How does a small helical protein grip a surface where greasy side chains lie among charges of both signs? The target, a DUF3783 domain-containing protein from Robinsoniella, offers methionines and other hydrophobic residues alongside arginine, lysine and glutamate. A binder must cover the first kind without burying the second unpaired.

Target sequence: MKSSTCVLLYGLKDTPKGEKVKAVLKKMGIEAKDIPLEEYYQPIGLLAGIPGFQKEERKYTGGGFPDEMMVMHLNSSQVDALLARFRQEGVERIDLKAIITEFNRSWNSLQLYLELHKEHETMTRRNP

Starting binder, 75 residues: SSEPEIILEKLSKLTDIVENTDSIKVAEKAVELFEEYSPILLKHYGKDEPAFDSYILLRQKMKAAVFNFLQRQKQ

All structures here, and all verdicts on whether binding rises, falls or holds, are computed rather than measured. Each mutant is built on the best design so far, the incumbent, and compared with it. Swaps are always in the binder, and the residues they touch belong to the target.

Q: Do Phe52Val, Lys63Ile, Phe67Asn and Asn68Arg, all in helix 3, strengthen or weaken the complex? Phe52 rests on the target's Met123, Lys63 pairs with Glu115 and Glu119, Phe67 covers Glu102 and Phe103, and Asn68 hydrogen-bonds to Glu102.

A: They are predicted to weaken it greatly, leaving no reliable pose. Losing aromatic surface and salt bridges together is a plausible cause, though no one swap can be blamed.

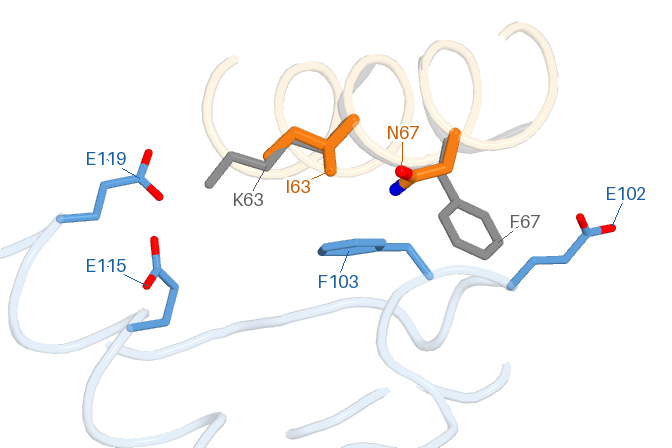
Lys63Ile and Phe67Asn near target Glu102, Phe103, Glu115 and Glu119, with old side chains gray, new ones orange and target residues blue. In every panel, a dashed line is a polar contact in that particular model; the text goes by what most predictions agree on, which may be fewer bonds.

Q: Would Leu57Phe disrupt binding? Leu57, in helix 3, lies against the target's Met72 and Ala98.

A: No, predicted binding improves, and this mutant becomes the incumbent. The ring keeps Met72, gives up Ala98 and reaches Val79, Leu83, Lys97 and Ile99, while the binder's Asp53 shifts its packing from Lys97 to Leu83. Phenylalanine probably fills a hydrophobic hollow that leucine only partly occupies.

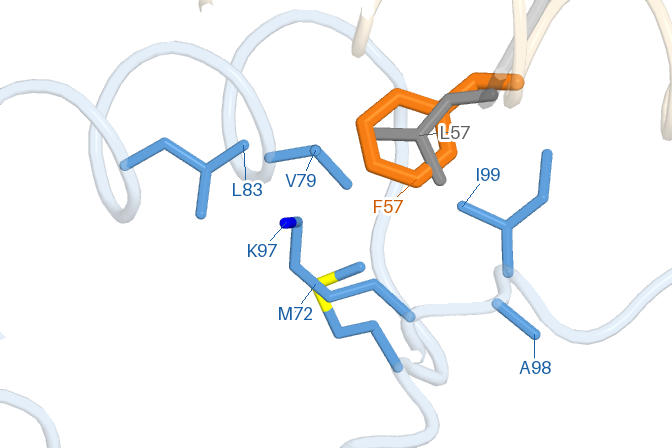
Leu57Phe among target Met72, Val79, Leu83, Lys97, Ala98 and Ile99.

Q: Is Tyr45His with Asp53Tyr, Phe57Tyr and Lys63Leu a gain, a loss or neutral? Tyr45, in a loop, touches the target's His120 and Thr124. Asp53 pairs with Arg93 and Lys97, Phe57 occupies the hollow, and Lys63 pairs with the glutamates.

A: A large predicted loss, with no dependable pose. Removing both charged anchors while bringing a hydroxyl to a greasy hollow could explain it.

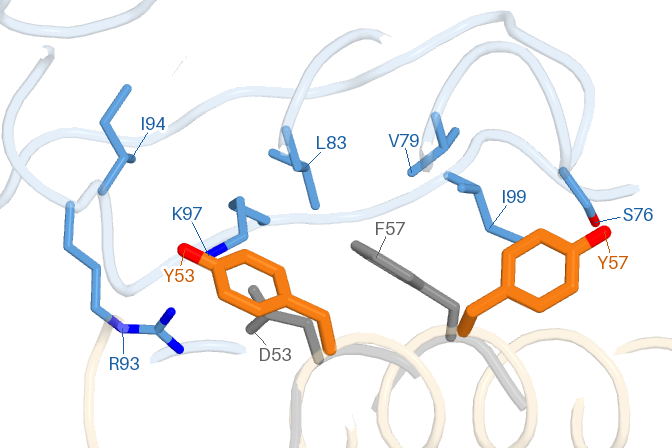
Phe57Tyr and Asp53Tyr, overlaid on the incumbent's pose, near target Val79, Leu83, Arg93 and Lys97.

Q: How does Gly46Arg look for binding? This loop glycine has no lasting contact with the target.

A: Poor; predicted binding deteriorates. Arginine finds no steady partner either, so the contacts do not explain the drop.

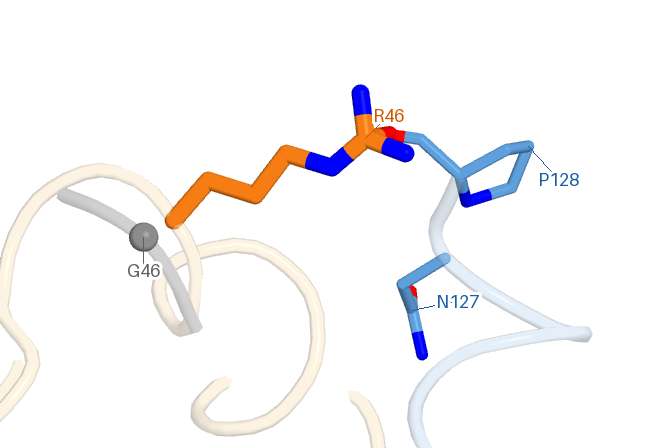
Gly46Arg near target Asn127 and Pro128.

Q: What is the expected effect of Tyr55Ser, Arg59His, Ala64Met and Phe67Val? In helix 3, Tyr55 and Arg59 lean on the target's Met123, Ala64 on Thr101, and Phe67 on Glu102 and Phe103.

A: They are expected to diminish binding sharply, and the model cannot place the binder with confidence. Three side chains shrink while one grows, perhaps creating gaps and crowding at once.

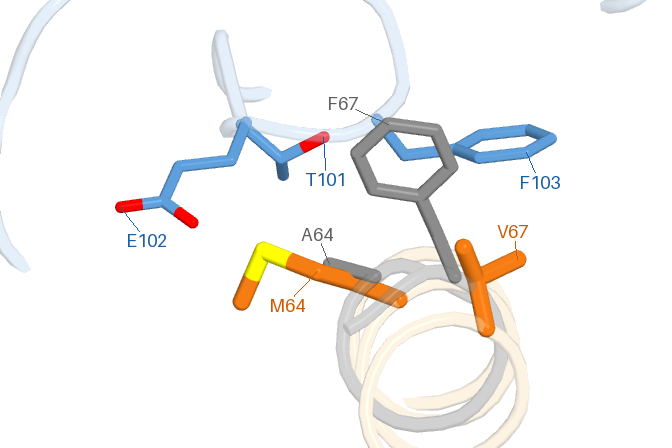
Ala64Met and Phe67Val beside target Thr101, Glu102 and Phe103.

Q: Do Ile56Met, Lys61Phe, Ala64Tyr and Phe67Tyr leave binding better or worse? In helix 3, Ile56 meets the target's Met123, and Lys61 hydrogen-bonds to Ser76 and lies along Ile99. Ala64 and Phe67 cover Thr101 through Phe103.

A: Far worse, by prediction. Met56 adds Glu119, Phe61 touches Ile99 and Thr101 without the Ser76 bond, Tyr64 reaches Glu102 and Phe103, and Tyr67 keeps only Phe103. The binder's Phe52, Gln60 and Lys63 each lose packing, suggesting that the added bulk nudges the helix out of its seat.

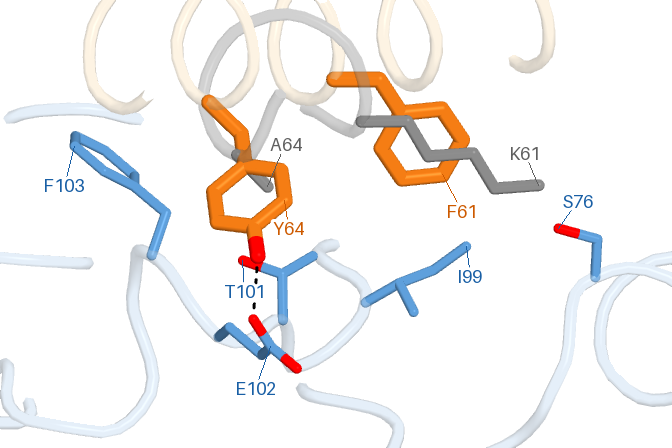
Lys61Phe and Ala64Tyr with target Ser76, Ile99, Thr101, Glu102 and Phe103.

Q: Does Asp53Trp strengthen or weaken the complex? Asp53 touches the target's Leu83 and forms salt bridges with Arg93 and Lys97.

A: It weakens the modelled complex severely, and no trustworthy pose remains. Two positive side chains lose a negative partner and gain a bulky neighbor. Lost charge is the likely cause, although size may contribute.

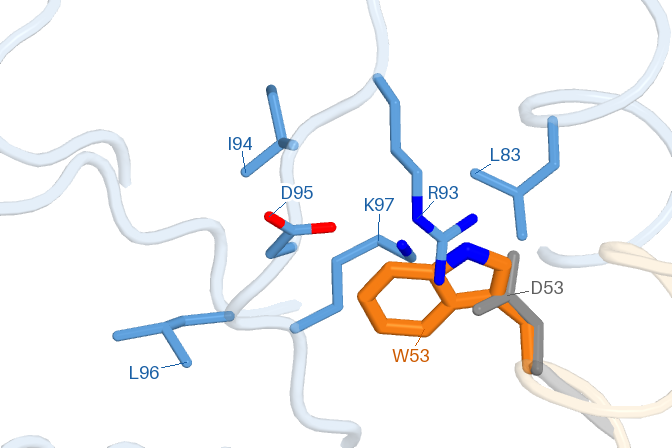
Asp53Trp, overlaid on the incumbent's pose, near target Leu83, Arg93 and Lys97.

Q: Would Lys61Ile, Lys63Tyr, Ala64Met and Phe67His disrupt binding? The lysines engage the target's Ser76 and its Glu115 and Glu119, respectively, while Ala64 meets Thr101 and Phe67 meets Glu102 and Phe103.

A: Yes, predicted binding is badly disrupted, and the binder's placement becomes uncertain. Lost polar pairings and extra bulk at position 64 are both suspects.

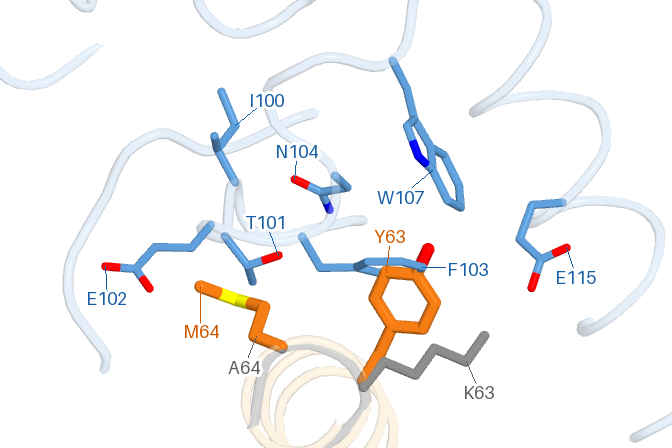
Lys63Tyr and Ala64Met, overlaid on the incumbent's pose, near target Thr101, Phe103, Trp107 and Glu115.

Q: Is Pro50Lys a gain, a loss or neutral? Pro50, early in helix 3, rests against the target's Arg87.

A: Neutral in the prediction, so the incumbent stays. Lysine brings a like charge near Arg87, and the binder's Asp53 loses touch with Leu83. The flexible side chain may escape much of the repulsion by reaching into water.

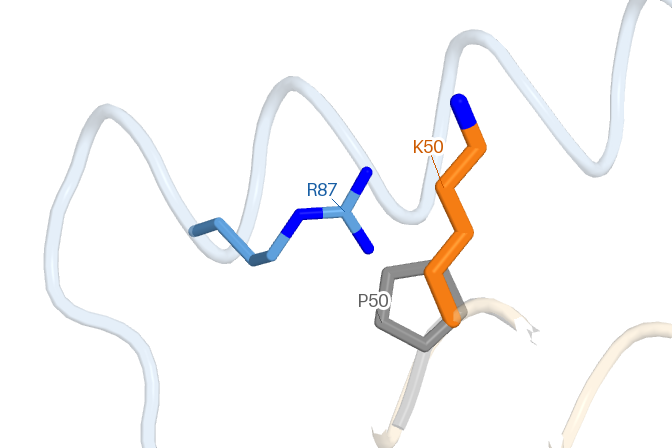
Pro50Lys beside target Arg87.

Q: How do Glu19Asn, Tyr45His, Pro50Lys and Asn68Leu look for binding? Glu19, in helix 1, has no steady target contact. Tyr45 touches the target's His120 and Thr124, Pro50 meets Arg87, and Asn68 hydrogen-bonds to Glu102.

A: Promising: predicted binding improves, and all four swaps pass into the new incumbent. Asn19 stays clear, His45 keeps only Thr124, Lys50 sits near Arg87, and Leu68 lies against Glu102 without a hydrogen bond. These contacts do not account for the gain. Pro50Lys alone is neutral, and the other swaps are not isolated.

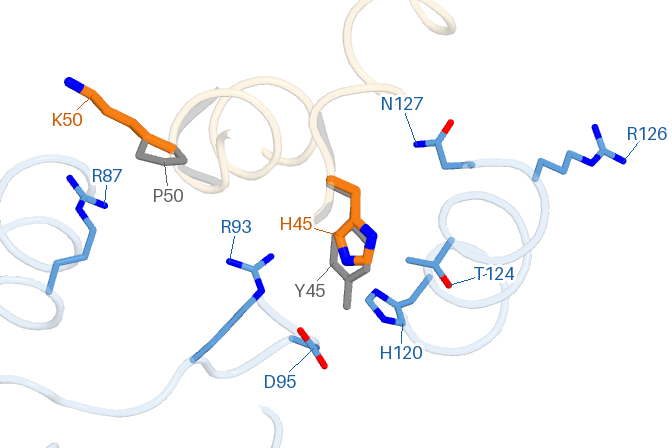
Tyr45His and Pro50Lys with target Arg87, Arg93, His120 and Thr124.

Q: What is the expected effect of Asp53Leu, Lys63Tyr, Ala64Met and Leu68Asn? Asp53 and Lys63 form salt bridges to opposite sides of the site, Ala64 meets the target's Thr101, and Leu68 meets Glu102.

A: Binding is expected to fall steeply, with no convincing pose. The loss of both charged anchors, compounded by a larger residue at 64, probably matters more than the return to Asn68.

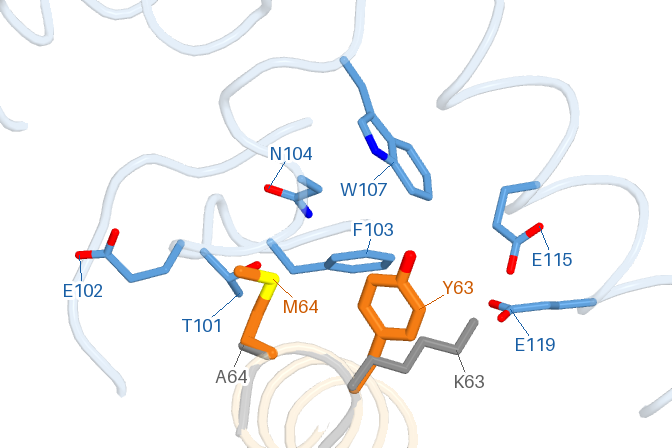
Lys63Tyr and Ala64Met, overlaid on the incumbent's pose, near target Thr101, Phe103, Glu115 and Glu119.

Q: Do His45Asn, Lys50Gly, Ile56Arg and Lys61Gln leave binding better or worse? His45 touches the target's Thr124, Lys50 neighbors Arg87, Ile56 meets Met123, and Lys61 engages Ser76 and Ile99.

A: Much worse, as modelled. Asn45 only grazes Asn127, Gly50 has no steady contact, and Gln61 keeps the lysine's partners. Arg56 leaves Met123, pairs with Glu119, and hydrogen-bonds to His120 and the Asp95 backbone. Those bonds may not repay burying a charge, and glycine may also loosen the helix.

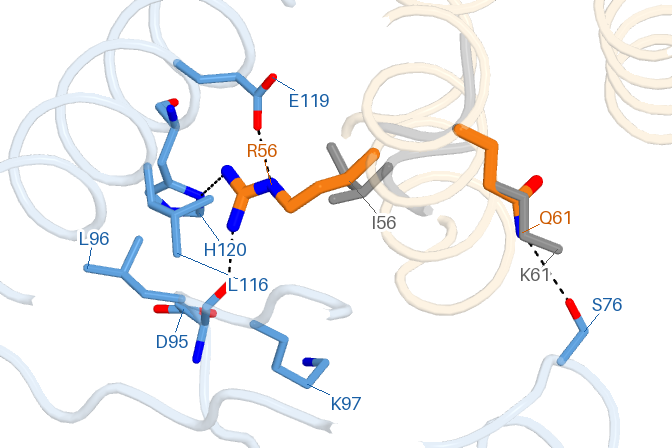
Ile56Arg and Lys61Gln with target Ser76, Asp95, Glu119 and His120.

Q: Does Gly46Arg strengthen or weaken the complex now that its neighbor is His45? The glycine still has no lasting target contact.

A: Neither, by prediction, and the incumbent stands. Arginine now lies against the target's Pro128 and hydrogen-bonds to its backbone. That may offset whatever the swap cost in the earlier background.

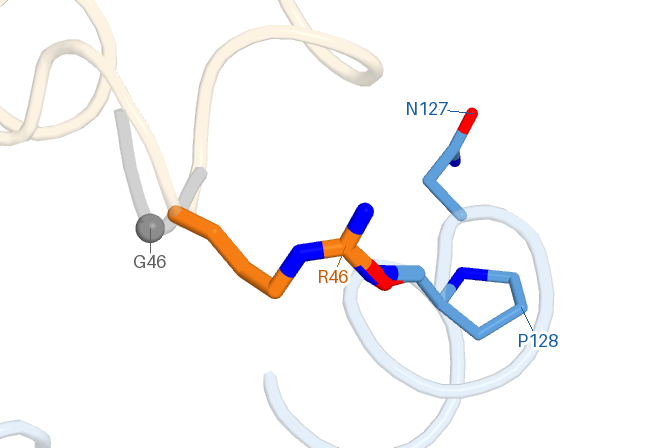
Gly46Arg with target Asn127 and Pro128.

Q: Would His45Thr, Phe52Asp, Arg59Glu and Gln60Tyr disrupt binding? His45 touches the target's Thr124, Phe52 and Arg59 flank Met123, and Gln60, in helix 3, hydrogen-bonds to the backbone of Lys97 and Ile99.

A: Yes, predicted binding suffers heavily, and no clear pose emerges. Acids are poor cover for methionine, and tyrosine probably cannot reproduce glutamine's paired bonds to the strand.

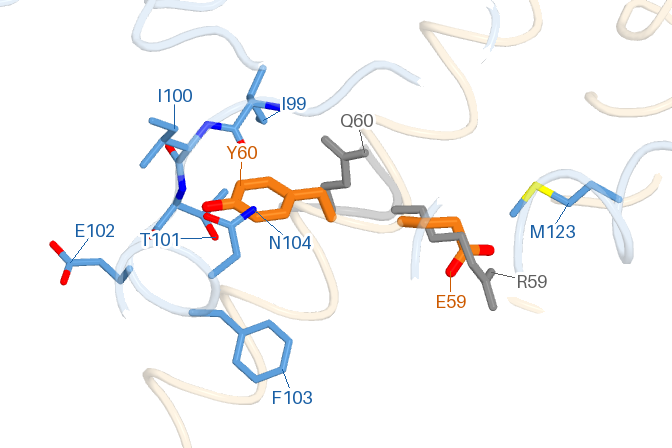
Gln60Tyr and Arg59Glu, overlaid on the incumbent's pose, near target Ile99, Thr101, Phe103 and Met123.

Q: Is Pro39Glu a gain, a loss or neutral? Pro39, in helix 2, makes no regular contact with the target.

A: A predicted loss. Glutamate forms a salt bridge with the target's Arg126, but the binder's His45 leaves Thr124 and its Gln60 loses the bond to Lys97. Removing proline may reshape the helix, costing more than a peripheral salt bridge returns.

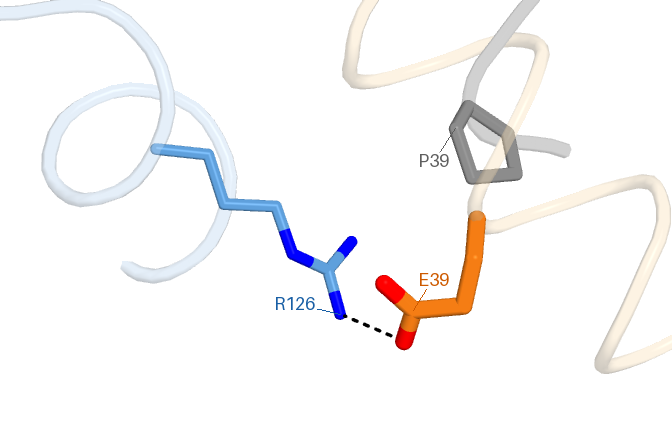
Pro39Glu beside target Arg126.

Q: How do Lys43Ala, Ala51Leu, Phe52Glu and Arg59Asn look for binding? Lys43, in helix 2, brushes the target's Asn127, Ala51 has no steady contact, and Phe52 and Arg59 rest on Met123.

A: Poor; modelled binding declines. The Ala43 backbone hydrogen-bonds to Asn127, Leu51 stays clear, Glu52 pairs with Arg93, and Asn59 just skims Glu119. The binder's His45 also leaves Thr124. Uncovering Met123 plausibly outweighs the new polar contacts.

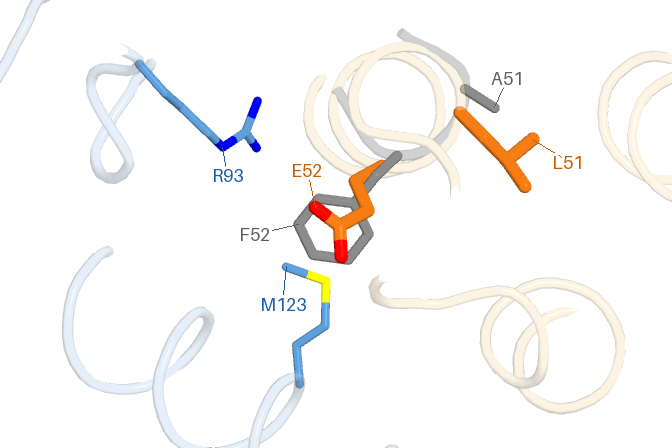
Phe52Glu and Ala51Leu with target Arg93 and Met123.

Q: What is the expected effect of Lys61Tyr? Lys61 hydrogen-bonds to the target's Ser76 and lies along Ile99.

A: It is expected to diminish binding. Tyrosine touches both residues but makes no hydrogen bond, and the binder's Gln60 loses its packing against Ile99. A slender, flexible hydrogen-bond donor seems to fit here better than a ring.

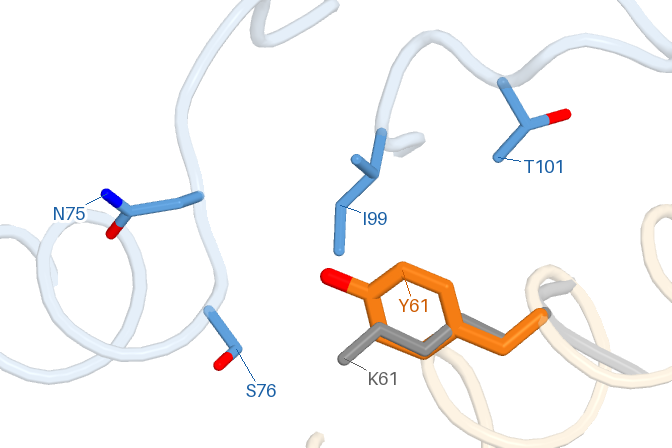
Lys61Tyr near target Asn75, Ser76, Ile99 and Thr101.

Q: Does Ala64Ile leave binding better or worse? Alanine's methyl group sits against the target's Thr101.

A: Far worse in the prediction, with no reliable pose. The helix probably passes too close to the target to admit a larger side chain, which also fits the poor showing of every mutant with methionine or tyrosine here.

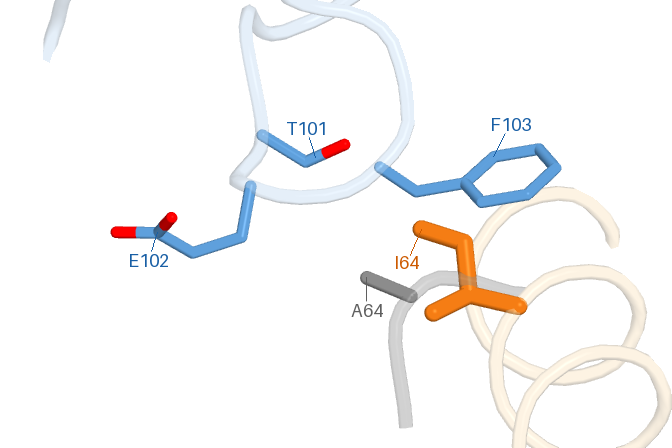
Ala64Ile beside target Thr101, Glu102 and Phe103.

The best design overall carries Leu57Phe together with Glu19Asn, Tyr45His, Pro50Lys and Asn68Leu. It is predicted to bind better than the start, with a confidently modelled interface.

Final binder: SSEPEIILEKLSKLTDIVNNTDSIKVAEKAVELFEEYSPILLKHHGKDEKAFDSYIFLRQKMKAAVFLFLQRQKQ

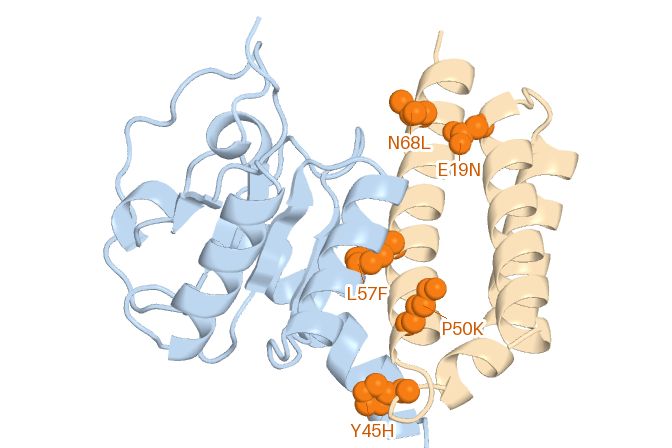
The whole final complex, with the target pale blue, the binder pale orange and side chains that differ from the start as orange spheres.

The predictions favor a binder whose third helix carries the interface. Single swaps give the clearest guidance: phenylalanine at 57 for the hollow lined by the target's Met72, Val79, Leu83 and Ile99, aspartate at 53 facing Arg93 and Lys97, a small residue at 64 against Thr101, and lysine rather than tyrosine at 61 beside Ser76.

Combined swaps suggest, less firmly, keeping the binder's Phe52, Tyr55, Ile56 and Arg59 around the target's Met123, Gln60 on the strand backbone, Lys63 against Glu115 and Glu119, and Phe67 over Phe103. Position 50 accepts proline or lysine. The predictions argue against adding bulk where the helix already fits closely, stripping away the charged anchors, and trading hydrophobic cover for new salt bridges.